Q: How does a nanobody grip a surface where greasy leucines lie among charged and polar groups, spread over a helix and a neighbouring strand? The target is a TusA-related sulfurtransferase from Eubacteriales.

Target sequence: MKKHVDARGLSCPEPVLLTRQVLQDQVIQEITVLVDNKVAVENITRIAENSNCQVKVTKQDSDFMLTLIKIK

Starting nanobody: EVQLVESGGGLVQAGGSLRLSCAASGFTFSVSIMGWYRQAPGKQRVVVASILSPGETYYPDSVKGRFTISRDNAKNTVYLQMNSLKPEDTAVYYCAKLDMSGSRVKYHWGQGTQVTVSS

The two are predicted to dock like this:
């Protein structure tokens, strides 16, 4: 199951907290997170790597889309 | 309808303690991200504690070690224990729920409770 989180306009640490919350849902295999700053990209990438997820970052204009796919 | 009602604020001397409570209704509390925020006069509202539904917590450095957020899912209540209070902790404290049901994340706020720390 997939979940999309639009976290643009949110300040640290909220994009990371939301991502952690969604990652804990065992039904969700894929998460897309939309953020508007590089700090959020770096922090979410770190938690994805620590949570056994593949992460892909795609730039969309001035925003960033992170796709996290749980391994297994 | 989401309702958040804060209580427990007041006047306390520096070094003292207060415990804030937030009674929640109108949503599935046990799976929600809850937080405490504060706003001093003329300043932006900032997070002072967050708690995920499984219980993981976050604190900014300014309050880490002094403030503790907790939740009681049976009572639909979130708490903020504030110890070693300083005058700079003086602010209106707000309980918040982060709503992830829509395409954008949004906040639901309580009305706030005043905390005043005198020197």

A: It has to cover the nonpolar parts while finding partners for any polar groups it shields from water. Every structure and effect here is a model's prediction, untested by experiment. Numbering is sequential along each chain, with no antibody scheme. Each mutant is built on and compared with the baseline, the best design so far.

Q: What does S103→M do in the binder's CDR3?

A: It is predicted to be neutral. Neither the start nor this mutant docks convincingly, so contacts offer no explanation. The baseline stays.

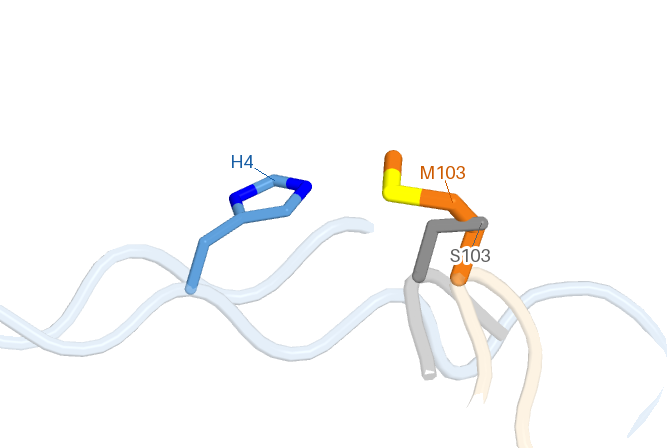
S103→M near target H4, with the old side chain gray, the new one orange and the target blue. Here and below, any dashes link polar atoms that lie close in one sampled model; the text goes by what most predictions agree on, which may be fewer bonds.

Q: And I33→Y + E56→I, in CDR1 and CDR2?

A: This mutant is less likely to bind, by the model, and is dropped. It adds a ring and removes a charge, but its placement is uncertain and the two effects cannot be separated here.

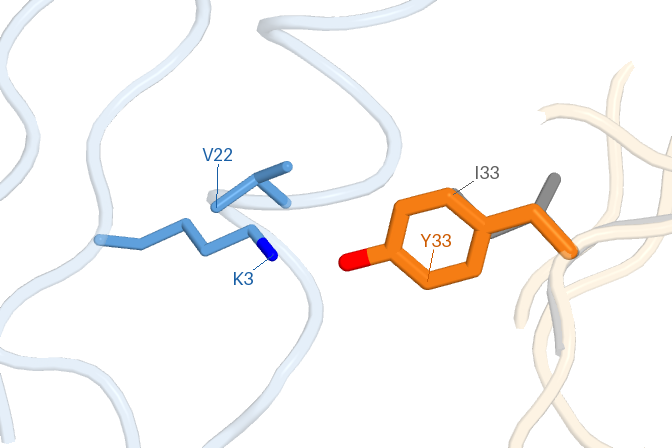
I33→Y with target K3 and V22, the old binder overlaid on the new pose.

Q: What about L52→H + Y107→H, in CDR2 and CDR3?

A: The pair is predicted to be neutral and is not kept. There is still no reliable arrangement in which to judge either histidine.

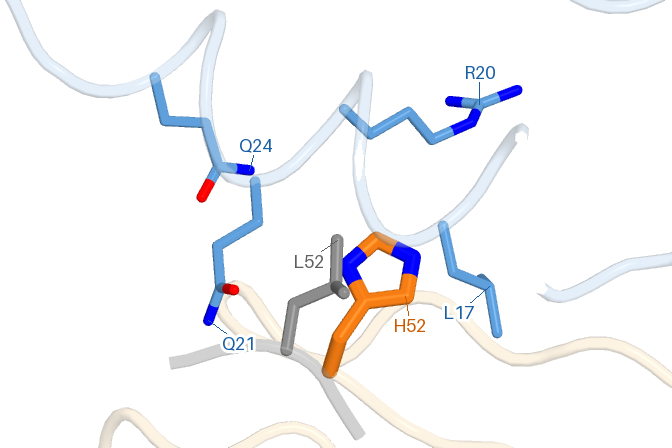
L52→H with target L17, R20, Q21 and Q24.

Q: How does V31→Y fare in CDR1?

A: By the model, binding is about as likely as before. The larger side chain leaves the docking unresolved, and the start remains the baseline.

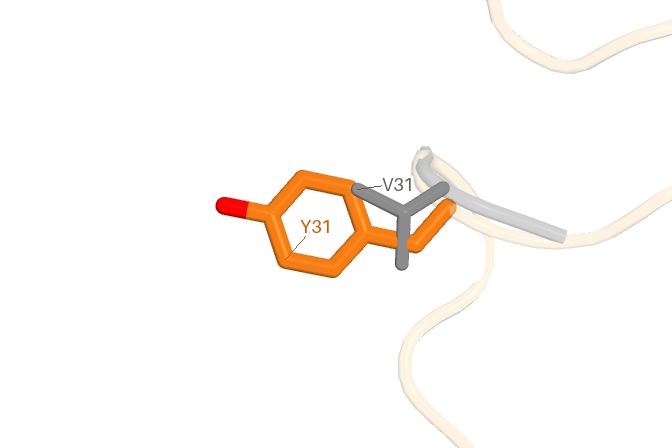
V31→Y, with no target residue near enough to draw.

Q: What about I33→Y alone?

A: It is predicted to be beneficial and is carried forward. The binder now has a credible position, with its Y33 against target L17 and L18. The broad ring probably covers these helix leucines better than isoleucine can. This also implicates E56→I in the earlier pair's setback.

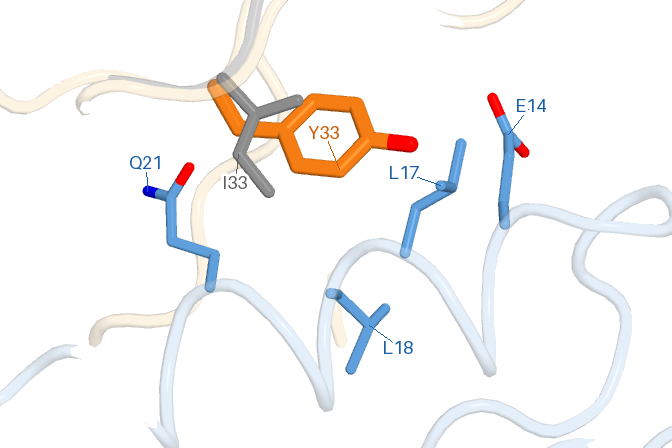
I33→Y with target E14, L17, L18 and Q21.

Q: And Y33→M + S103→Y?

A: Together they are predicted to be deleterious, so the baseline holds. Binder M33 still touches both leucines and also reaches target Q21. Binder Y103 keeps serine's backbone hydrogen bond to target D6 and rests against H4 and D6. Elsewhere, binder S53 gains a hydrogen bond to target Q21, while binder V105 loses its backbone bond to D6. Losing that bond or the ring at 33 may outweigh the gains.

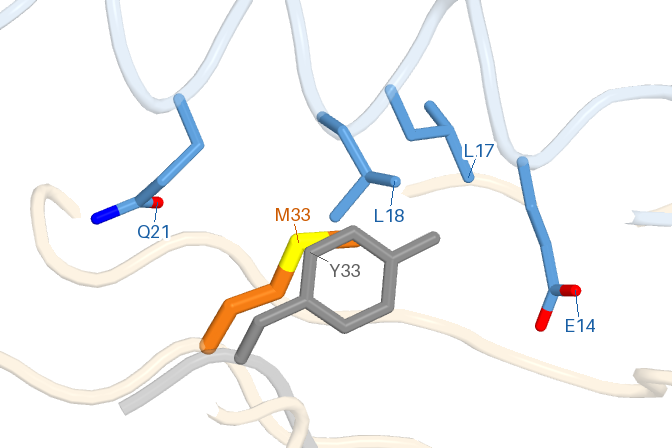
Y33→M with target E14, L17, L18 and Q21.

Q: What happens with S101→T + R104→L in CDR3?

A: The model makes binding less likely, and neither is kept. Binder T101 and G102 gain backbone hydrogen bonds to target K3, and binder S53 bonds to target Q21. Leucine at 104 removes a positive charge near target R8, but also the salt bridge to target D6, and binder V105 loses its backbone bond there. Weaker anchoring at D6 is a plausible cause.

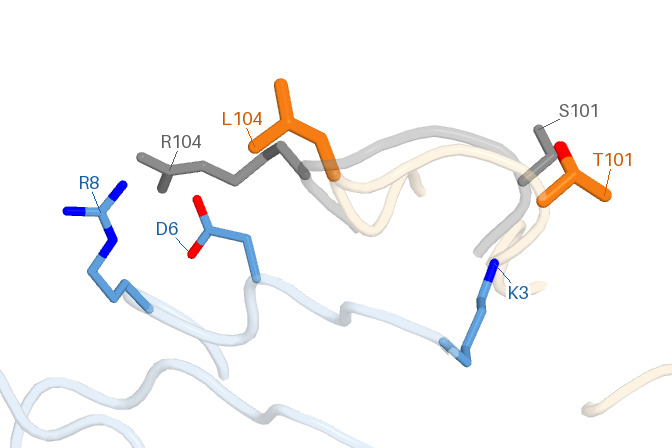
R104→L and S101→T with target K3, D6 and R8.

Q: How about Y107→H alone?

A: This one is predicted to be beneficial and joins the baseline. Histidine keeps the hydrogen bond to target E14 while giving up tyrosine's packing against L10 and E14. Binder S53 gains a bond to target Q21, and binder R104 now touches target R8. Perhaps the smaller ring satisfies the glutamate while letting the loops settle better.

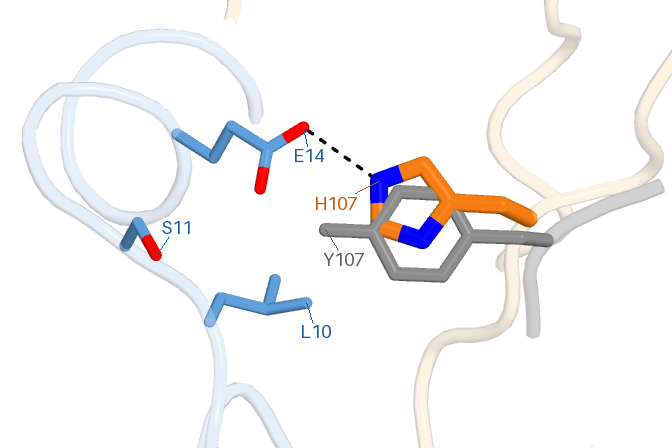
Y107→H with target L10, S11 and E14.

Q: What does M100→Y do in CDR3?

A: The mutant is more likely to bind, by the model, and becomes the baseline. Like methionine, tyrosine lies against target L18 and V22 and makes a backbone hydrogen bond to K3. It adds packing and a hydrogen bond with target Q21, suggesting that a ring with a polar tip suits this mixed patch.

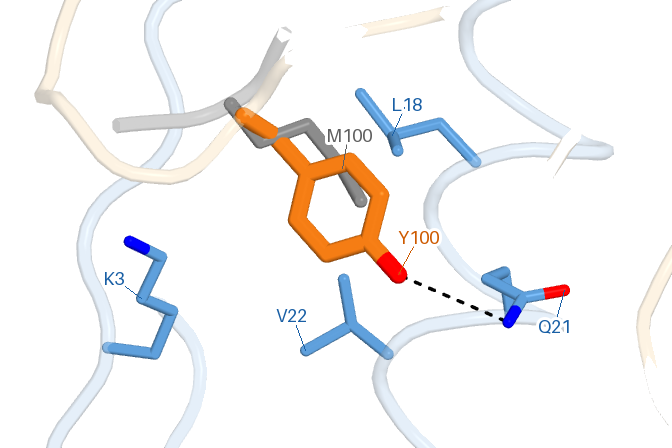
M100→Y with target K3, L18, Q21 and V22.

Q: And Y100→R?

A: That is predicted to be strongly deleterious, and Y100 stays. The model can no longer place the binder reliably. A positive charge is probably unwelcome beside the target's nonpolar L18 and V22 and its positive K3.

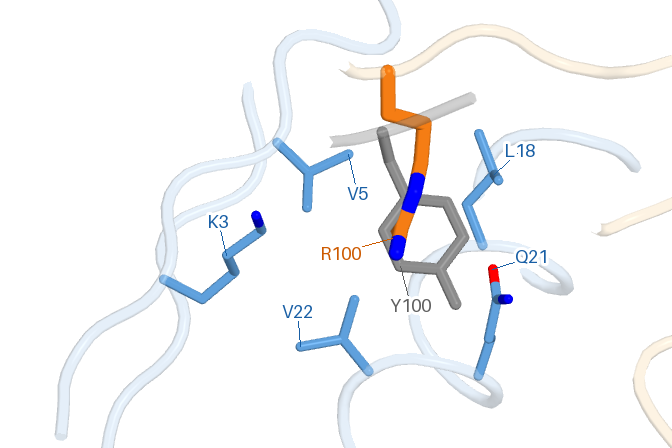
Y100→R with target K3, V5, L18, Q21 and V22.

Q: What about Y100→I?

A: By the model it is less likely to bind, so tyrosine is retained. The backbone bond to target K3 survives, but the contacts with L18, Q21 and V22 go. Binder V31 and Y33 also lose contacts with Q21, although binder V47 and L98 now meet target P13 and E14, respectively. Greasiness alone seems insufficient: branched isoleucine lacks the reach of methionine or tyrosine.

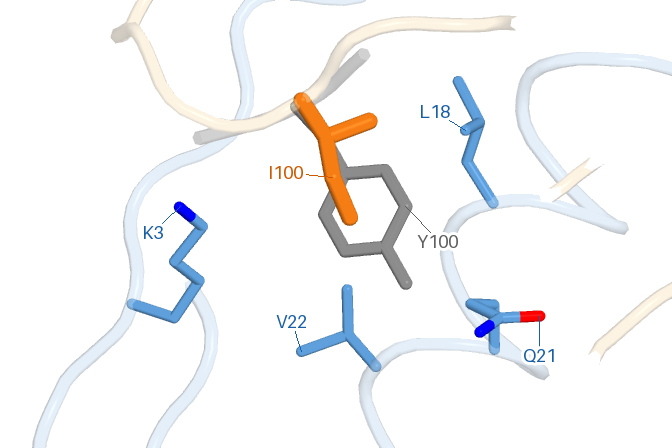
Y100→I with target K3, L18, Q21 and V22.

Q: How does G102→D fare?

A: The substitution is predicted to be neutral and is left out. Glycine only grazes target K3 and H4, and aspartate only grazes K3, forming no salt bridge despite the opposite charges.

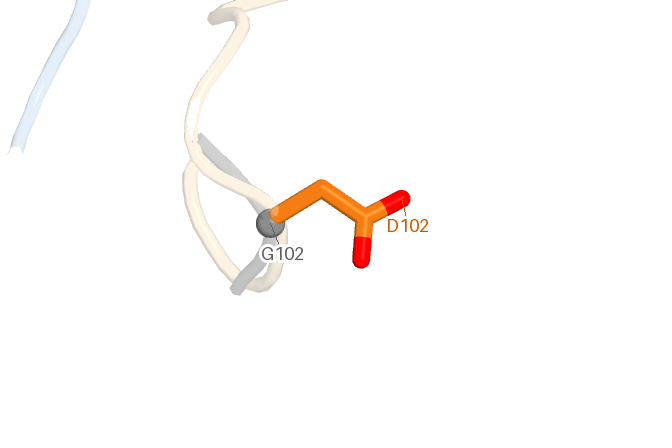
G102→D, with no target residue near enough to draw.

Q: And P54→D + S103→Y, in CDR2 and CDR3?

A: The pair is predicted to be beneficial, and both are carried forward. Where proline hardly reaches target Q24, aspartate packs and hydrogen-bonds with it, and binder S53 bonds to it too. Binder Y103 lies along target H4, V5 and D6, preserving the backbone bond to D6. Binder V47 gains contact with target P13, while binder R104 stops packing against D6. Either substitution could supply the benefit, since neither appears alone.

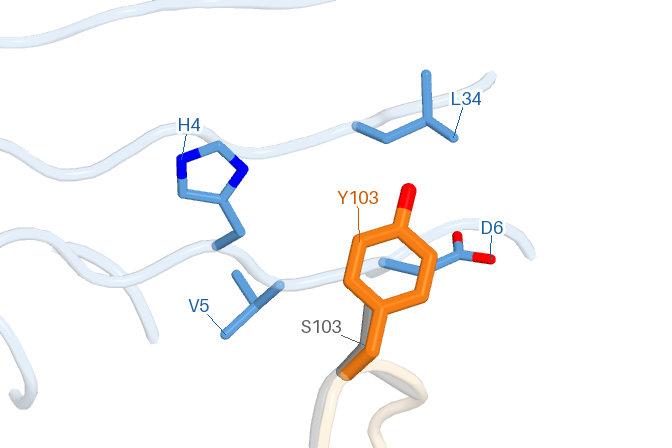
S103→Y with target H4, V5, D6 and L34.

Q: What does S53→F do in CDR2?

A: Binding becomes less likely, by the model, and serine stays. Phenylalanine keeps the backbone bond to target Q21 but trades side-chain hydrogen bonds to Q21 and Q24 for packing. Binder L52 gains contact with target R20, yet binder Y33 and Y100 no longer pack against Q21, nor binder D54 against Q24. The ring may crowd out its neighbours.

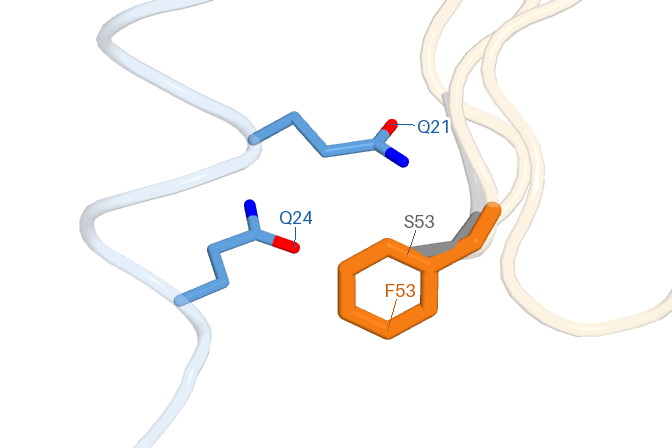
S53→F with target Q21 and Q24.

Q: How about S101→D?

A: It is predicted to be neutral, leaving the baseline unchanged. Either residue bonds to target K3 through the backbone, which may be why the side chain matters little. Binder V47 loses contact with target P13 at no evident cost.

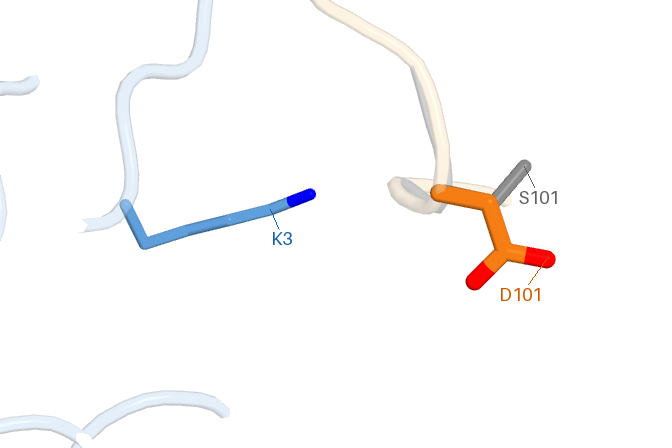
S101→D with target K3.

Q: And Y33→V + E56→I?

A: This mutant is far less likely to bind, by the model, and is discarded. Valine touches target Q21 but loses L17 and L18. Isoleucine still lies against target R20, now joined by binder L52, but cannot replace glutamate's salt bridge. Both losses probably matter, in unknown shares.

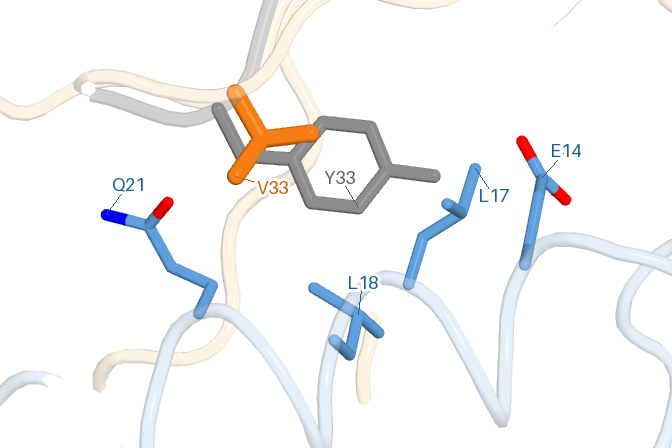
Y33→V with target E14, L17, L18 and Q21.

Q: Which design comes out best overall?

A: The one carrying I33→Y + P54→D + M100→Y + S103→Y + Y107→H. By the model, it is far more likely to bind than the start, and its interface is predicted with confidence.

Its sequence: EVQLVESGGGLVQAGGSLRLSCAASGFTFSVSYMGWYRQAPGKQRVVVASILSDGETYYPDSVKGRFTISRDNAKNTVYLQMNSLKPEDTAVYYCAKLDYSGYRVKHHWGQGTQVTVSS

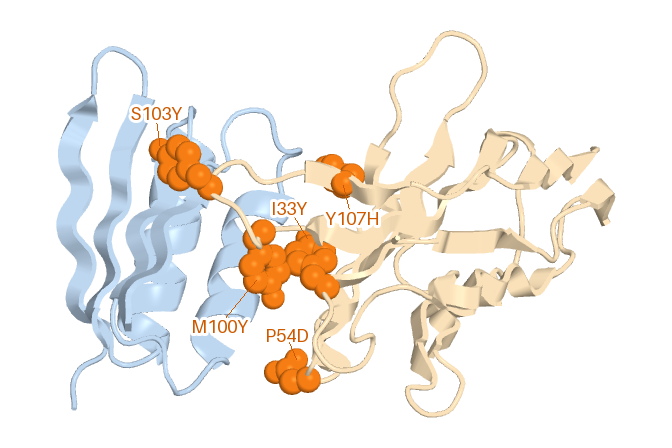
The whole complex, with the target pale blue, the binder pale orange and side chains that differ from the start as orange spheres.

Q: What does this target want from a binder?

A: On the helix, the predictions favor tyrosines at binder 33 and 100, together covering target L17, L18, Q21 and V22. Around them they favor polar partners: binder S53 and D54 for the target's glutamines, binder E56 for target R20, and binder H107 and Y37 for target E14. Along the strand, they favor backbone bonds from binder 100 and 101 to target K3 and from binder 103 and 105 to target D6, possibly helped by a ring at 103.

They disfavor arginine or a short branched residue at binder 100, and a bulky ring at 53. With less certainty, because the substitutions come paired, they also disfavor giving up the ring at 33 or the charges at 56 and 104. An added acid at 101 or 102 brings no predicted gain.